# Substitutions in a minibinder against an Exiguobacterium acetyltransferase

The starting design was a 74-residue minibinder that lay against a GCN5-related N-acetyltransferase from Exiguobacterium, using its N-terminal loop and first two helices. All structures and effects described here were computed, with predicted complexes scored at the interface, and none was measured.

Target sequence: MRIEQHLEMTLSESMDKELTELLQHAFPSIYPNRRYFKQLPHLRLIAYEDERIIGQVGLDFRVMNVDGEAIHVLGIIDLCVREEVRGRGVGRALMEKVIALGEAYSIDFLLLFADRTDLYERIGFHTVSNACTWLKINDENQTTRGIGEARFEELMIRQVGDKRWTDGTLDVLGYLY

Starting design: RRRPFDEEDFREIFEYYRELAERYGLSEEEFAVNFSRFVSFYEFMAGRERFEKLAAKLSSESPDARRFFELARR

Modelled complex:
């Protein structure tokens, strides 16, 4: 197994098709027939076995604002691994690379919306209950639908730098993941 | 309701990012992080030719827009 970093705008047509298939299988019934849900990530980490994609995670570098303070966030999007290779440490290897990137890029926090919180707690994430605001978009044509407000039980963060997370309003400063 | 993403939609999102930069006092580097992501995504959706026409139009109308696109360039 090898893990490669790919800038989103450099993906080939064949990678697009393979990623689309992987994502639709991993997130059945909800993932559209494309390689992204709401927005394209900045880059992806892609795990390969014999030139076949066996796992991926999307990464989004963003500035957010929590309680009036700017924070540098590495958003983690759509981590998934092919079913036939689960239990071989592919997901952990991808996340270890993500954590290393956060440290290399002077990120304040890693941030994600978890489908399984216990998975991420084992690698240093914890849930937070901040009220969030974000730019709502129409999934089909990316037009705006105003500003969203909500709290999310699935919101998790991991501290990387020296900034401390606070419990005030989190303005995502863009589209929600 | 499906309609093509158009110039008015682009202007609305551009103003969202501009207002956030003022509201939170974002530095030019902080603004560029977020705005460059939107620019890249819009170029992907609209295609390079259409994107460049809209960006040039906004830049001719506003020094702020011209500056923001320069900061977002990769």

The binder's N-terminal loop ran along target residues 140–142. On helix 1, Tyr16 sat among the target's Leu135, Ile147, Leu173 and Gly174, hydrogen-bonding to the Gly174 backbone, while Tyr24 bonded to target Asp171. On helix 2, Asn34 hydrogen-bonded to the backbone of target Val63, and Arg37, Phe41 and Phe44 faced the target's 36–42 segment. Each step was made on the incumbent, the best design so far, and compared with it.

## 1. L20A/R37L

With L20A/R37L, predicted binding was essentially unchanged. On helix 1, Ala20 only grazed target Leu173, which leucine had covered. Leu37 rested against the target's Pro41 and His42 but gave up arginine's backbone hydrogen bonds and its salt bridge to target Asp60. A new bond from binder Glu30 to target His72 may have compensated.

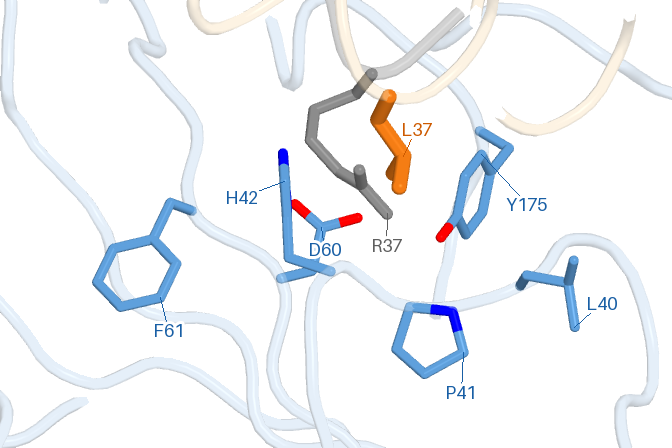
R37L near target Leu40, Pro41, His42 and Asp60, with the old side chain gray, the new one orange and target residues blue. Only one of the repeated predictions is pictured each time, with dashes for its possible hydrogen bonds; the description keeps to bonds found in a majority of the models.

## 2. R1G/F41Q/F44H

R1G/F41Q/F44H was level with the incumbent by the score. Gln41 traded much of phenylalanine's broad contact for a hydrogen bond to the target's Leu40 backbone, and His44 kept target Tyr36 and Leu40 but lost Met9. The previously unengaged position 1 made a backbone bond to target Asn138. Polar gains seemed to balance the lost packing.

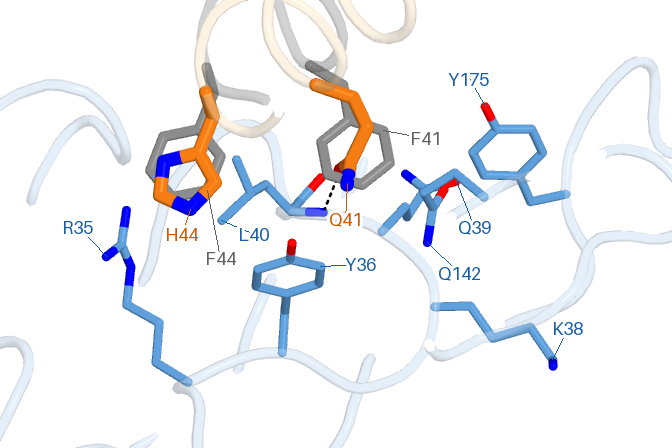
F41Q and F44H beside target Tyr36, Gln39 and Leu40.

## 3. L20R/V33I/F41W

L20R/V33I/F41W left predicted binding about the same. Arg20 added a salt bridge to target Asp171 while still touching Leu173, and Ile33 kept valine's contacts. Trp41 retained target Gln142 and Tyr175 but lost Tyr36, Gln39 and Leu40, which may have cancelled any gain.

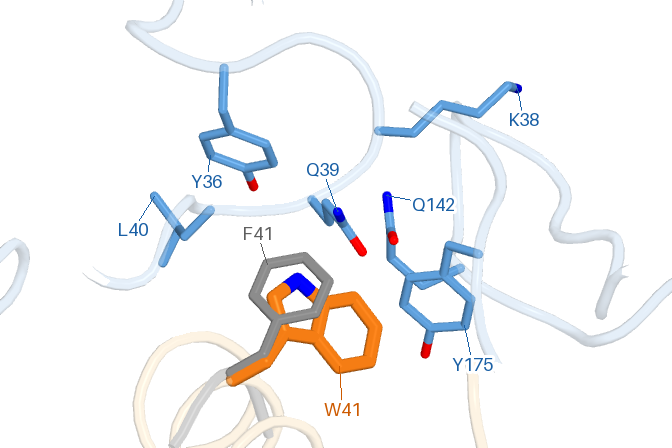
F41W among target Tyr36, Gln39, Leu40, Gln142 and Tyr175.

## 4. Y16H/E30G

Y16H/E30G was expected to reduce affinity sharply. The variant could not be placed reliably on the target, so its contacts were unknown. Histidine probably could not match Tyr16's reach and hydrophobic surface, although glycine also removed a contact with target Val63 and could have destabilized helix 2.

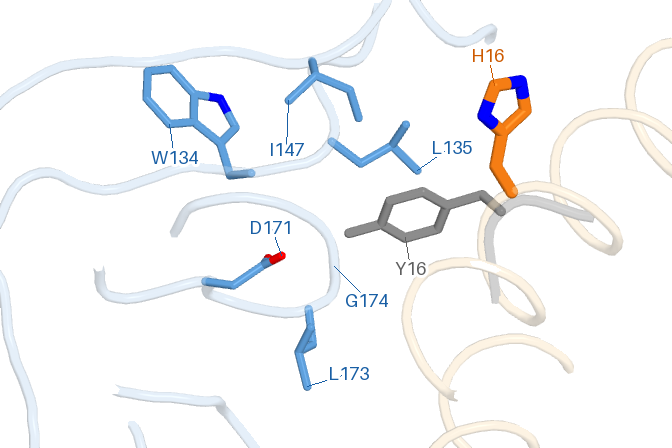
Y16H, with the variant overlaid on the earlier design's pose, near target Leu135, Ile147, Leu173 and Gly174.

## 5. L20R/S27T/E30Q

Predicted binding improved with L20R/S27T/E30Q, which became the incumbent. Arginine suited position 20 chemically, with its aliphatic stem against target Leu173 and its charged tip paired with Asp171. Gln30 touched target Val63 as glutamate had, and loop residue 27 stayed out of contact. The salt bridge was a plausible contributor, but it had brought no net gain in step 3, so the credit remained with the set.

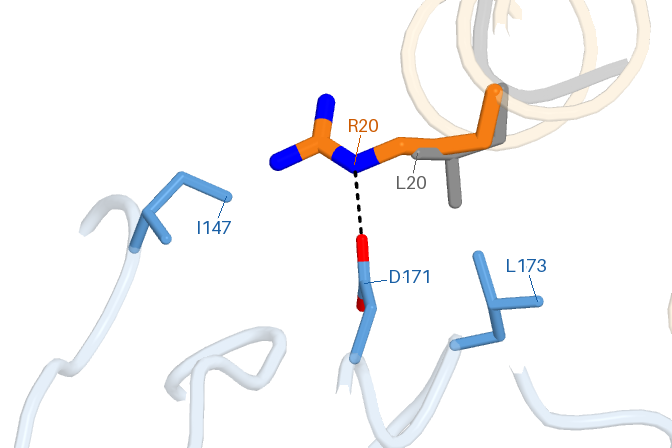
L20R beside target Ile147, Asp171 and Leu173.

## 6. Y16L/F41Y

After Y16L/F41Y, predicted binding was much weaker. Leu16 touched target Leu135 and Thr144 but lost Ile147, Leu173 and the hydrogen bond to Gly174. Tyr41 kept most of phenylalanine's contacts and added a bond to target Gln142. Together with step 4, this pointed to the loss of Tyr16 as the likelier cause.

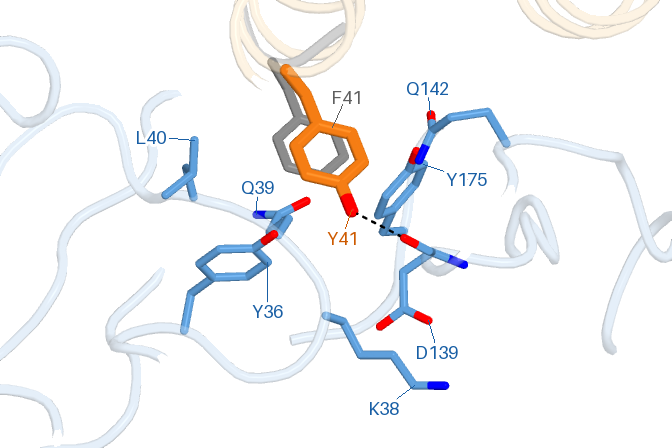
F41Y near target Tyr36, Leu40 and Gln142.

## 7. R20H/Q30Y/R37L

R20H/Q30Y/R37L was inferior by the score. His20 kept target Leu173 but lost the Asp171 salt bridge, Tyr30 moved from target Val63 to Leu173, and Leu37 made no backbone hydrogen bonds. Since R37L had been tolerated in step 1, positions 20 and 30 were the stronger suspects.

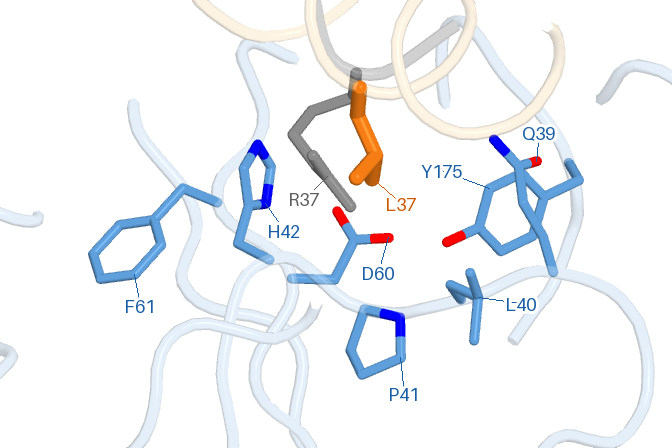
R37L near target Leu40, Pro41 and His42.

## 8. E28D/R37G/F41H

E28D/R37G/F41H made little difference to predicted binding. Residue 28 stayed clear of the target, and Gly37 lost all of arginine's steady contacts. His41 lay against target Tyr36 and Gln39 and hydrogen-bonded to Gln142 and the Leu40 backbone, perhaps replacing the bond that Arg37 had made there.

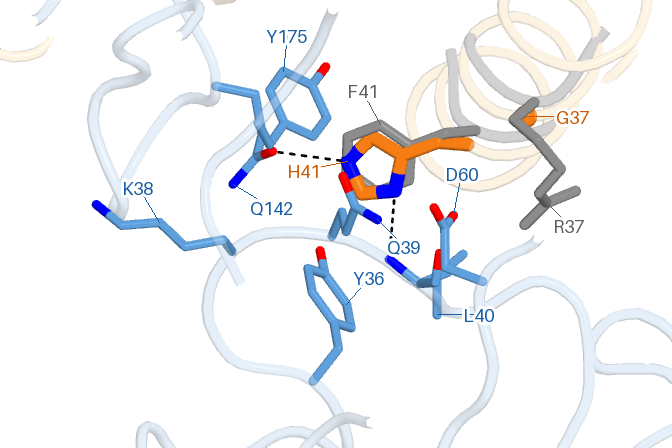
F41H and R37G near target Tyr36, Gln39, Leu40 and Gln142.

## 9. E12Y/F38W

E12Y/F38W was expected to enhance affinity and was carried forward as the incumbent. On helix 1, Glu12 had hydrogen-bonded to target Thr144, whereas Tyr12 laid its ring against both Thr144 and the hydrophobic Leu135. Binder Asp9 also gained a bond to the Thr144 backbone. Trp38, at a previously unengaged position, only brushed target Gln39, so Tyr12 seemed the larger contributor, though it was never tested alone.

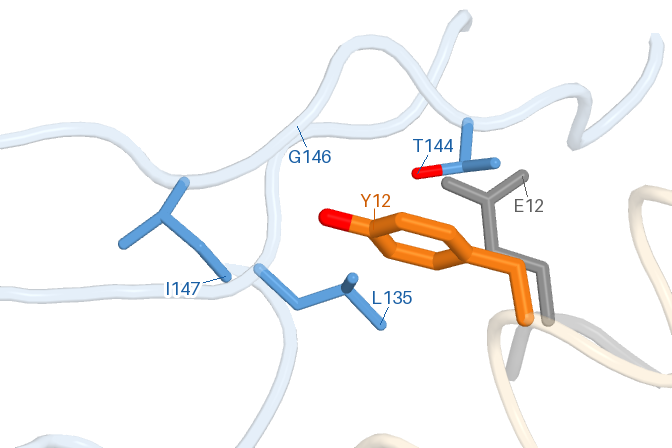
E12Y beside target Leu135 and Thr144.

## 10. R2L/R37G/F41Q

R2L/R37G/F41Q reduced predicted binding. Leu2 lost the salt bridge to target Glu140, and Gly37 kept only a faint contact with target His42. Gln41 bonded to the backbone of the target's Lys38 and Leu40 but left Tyr36 and Gln142. Binder Arg3 and Asp9 also lost backbone bonds, suggesting that several modest losses added up.

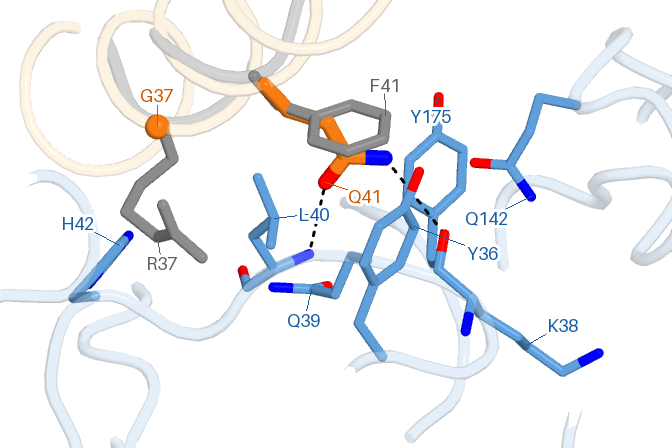
F41Q and R37G near target Lys38, Gln39, Leu40 and His42.

## 11. R2V/L26W/R37W

Predicted binding was weaker with R2V/L26W/R37W, although Trp37 spread over the target's Glu8, Met9, Leu40, Pro41 and His42, and loop residue Trp26 reached target Leu173. Val2 lost the bridge to target Glu140, while binder Phe5, Tyr16 and Met45 each shed contact. The added bulk may have shifted the binder out of its earlier fit.

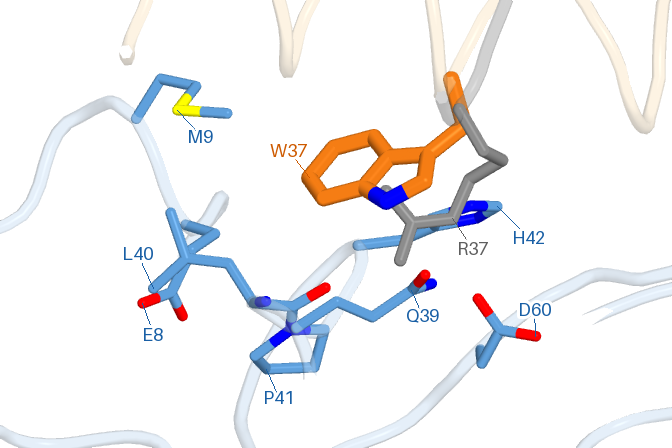
R37W among target Glu8, Met9, Leu40, Pro41 and His42.

## 12. R37Q/S62D

With R37Q/S62D, predicted binding barely moved. Gln37 hydrogen-bonded to target His42 and the backbone of Leu40 and Pro41, and binder residue 62 remained outside the interface. A neutral amide could apparently do arginine's job here.

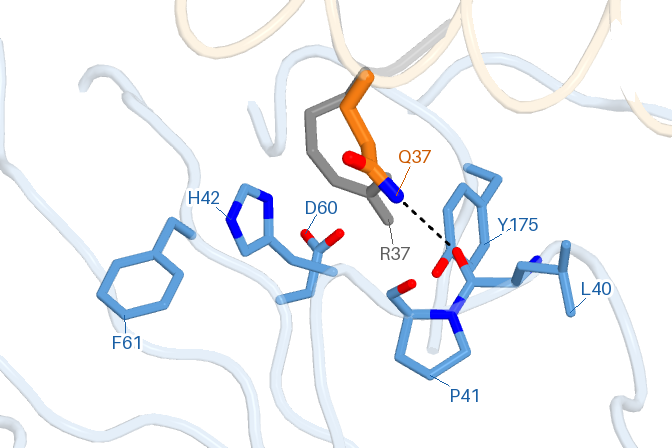
R37Q beside target Leu40, Pro41 and His42.

## 13. I13K/S40E/F41H

I13K/S40E/F41H was comparable to the incumbent by the score. Lys13 exchanged hydrophobic contact with target Leu135 for hydrogen bonds to Tyr175 and the Gln142 backbone. Glu40 met target Met9 more fully than serine had, and His41 touched target Gln39, Leu40 and Tyr175. These contacts may have offset the loss of those made by binder Arg2 and Arg3.

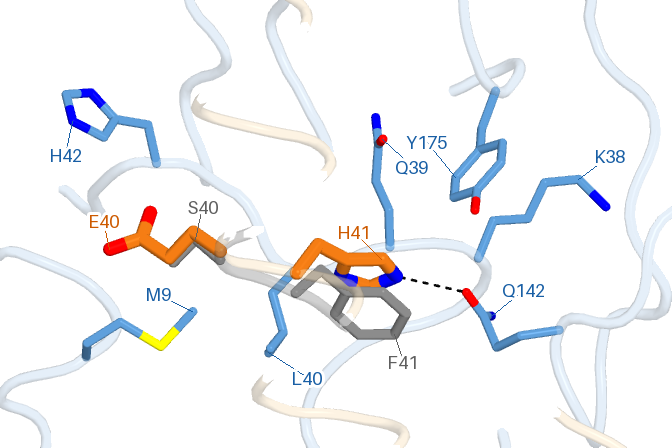
F41H and S40E near target Met9, Gln39, Leu40 and Tyr175.

## 14. R3I/R37G/F44H

R3I/R37G/F44H was expected to reduce affinity. Ile3 lost the target's Asn141 and Thr143, Gly37 scarcely reached target His42, and His44 left the patch formed by target Met9, Tyr36 and Leu40. R37G and F44H had each been tolerated in other combinations, but here the N-terminal loop and helix 2 loosened together, with no new contact to compensate.

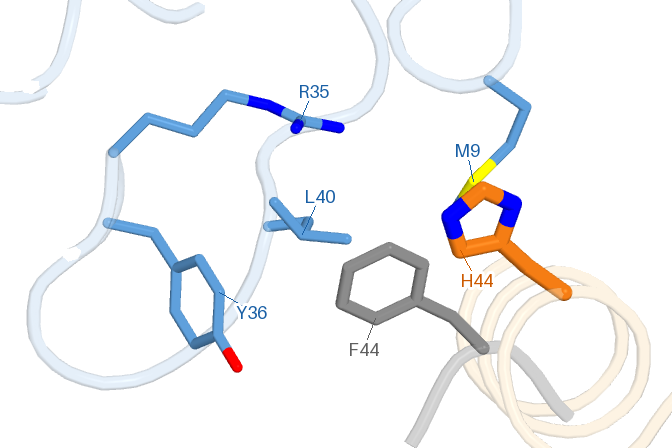
F44H near target Met9, Arg35, Tyr36 and Leu40.

## 15. R3T/N34Y

Predicted binding was greatly reduced by R3T/N34Y. Asn34 had tucked against target Val63 and hydrogen-bonded to its backbone, whereas the larger Tyr34 lay against target Leu173. Thr3 made no lasting contact, and the N-terminal loop changed partners. The pattern suggested a displaced binder, though either substitution could have contributed.

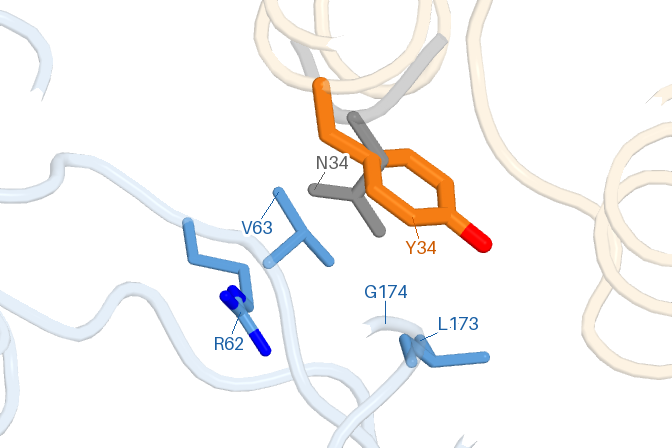
N34Y near target Arg62, Val63 and Leu173.

## 16. F5Y/Q30E/R74L

F5Y/Q30E/R74L proved inferior by the score. Tyr5 gained a hydrogen bond to target Gln142 but lost Thr143, and binder Arg2 and Arg3 let go of the same target loop. Glu30 still touched target Val63, and Leu74 made no contact. Loop disruption was a possible cause, but similar losses had been tolerated in step 13, so the restored negative charge at position 30 may also have mattered.

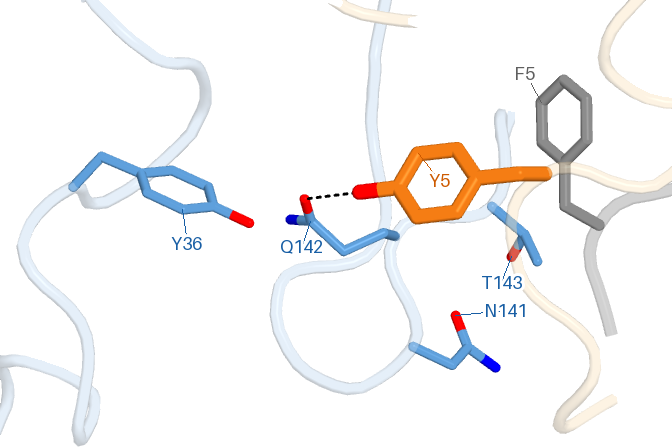
F5Y beside target Asn141, Gln142 and Thr143.

## 17. N34R/F44L

N34R/F44L made predicted binding far weaker. Arg34 bonded to the backbone of target Leu173 instead of Val63 and brought its positive charge close to target Arg62. Leu44 kept target Met9 and Leu40 but lost Tyr36, and the binder's N-terminal loop rearranged again.

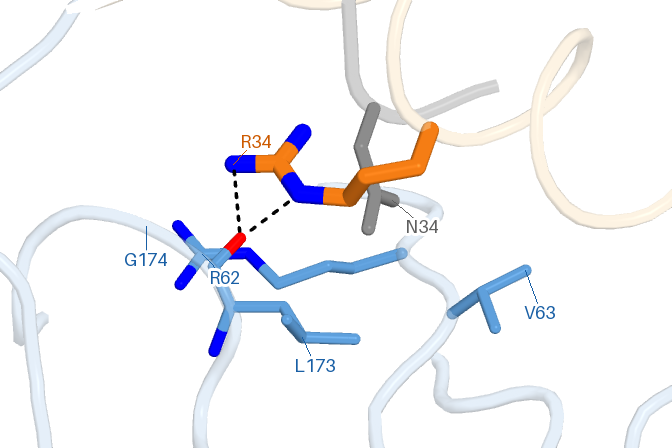
N34R near target Arg62, Val63, Leu173 and Gly174.

## 18. N34R/F41L/F44W

N34R/F41L/F44W was markedly inferior by the score. Arg34 touched target Val63 and Leu173 without the backbone hydrogen bond. Leu41 retained only target Leu40, and Trp44 lost target Tyr36. No clash of charges appeared this time, so the better explanation across steps 15, 17 and 18 was that larger side chains could not reproduce Asn34's bond to Val63.

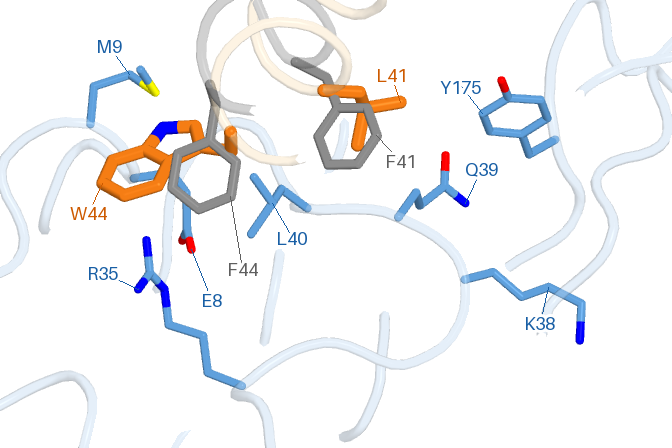
F41L and F44W near target Met9, Gln39 and Leu40.

## The final design and what the target favored

The best design came from step 9 and carried E12Y/L20R/S27T/E30Q/F38W. Its interface was modelled with confidence, and its predicted binding was much stronger than that of the starting design.

Final design: RRRPFDEEDFRYIFEYYRERAERYGLTEEQFAVNFSRWVSFYEFMAGRERFEKLAAKLSSESPDARRFFELARR

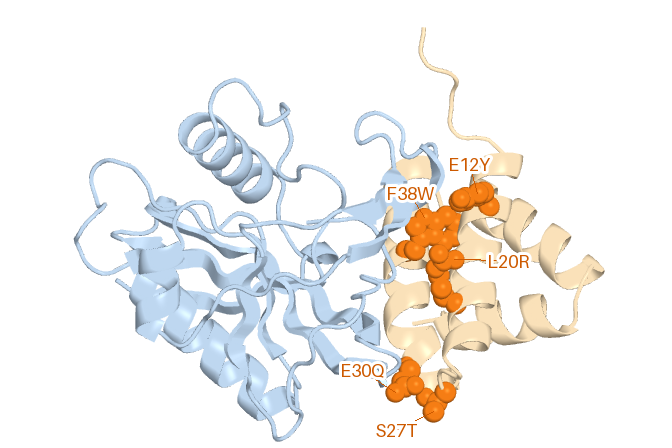
The final complex, with the target pale blue, the binder pale orange and the side chains that differ from the start as orange spheres.

The predictions most clearly favored keeping the binder's Tyr16 and Asn34: a long aromatic side chain that reached the target's Gly174 backbone, and a small amide that bonded to its Val63 backbone. Every variant replacing either fared far worse, though each also carried other substitutions. Around these anchors, the preferred design had an aromatic ring at position 12 over target Leu135, arginine at 20 paired with target Asp171, and neutral glutamine at 30. Binder Tyr24 also bonded to Asp171 but was never varied.

Binder positions 37 and 41 were more permissive. Glutamine served at 37, and phenylalanine or histidine at 41, each touching or bonding to the target's 36–42 segment. Phe44 covered target Met9, Tyr36 and Leu40 more completely than any replacement. The predictions argued against shorter side chains at 16, bulky or positive ones at 34, and removing Arg2 or Arg3, particularly when helix 2 lost contacts at the same time.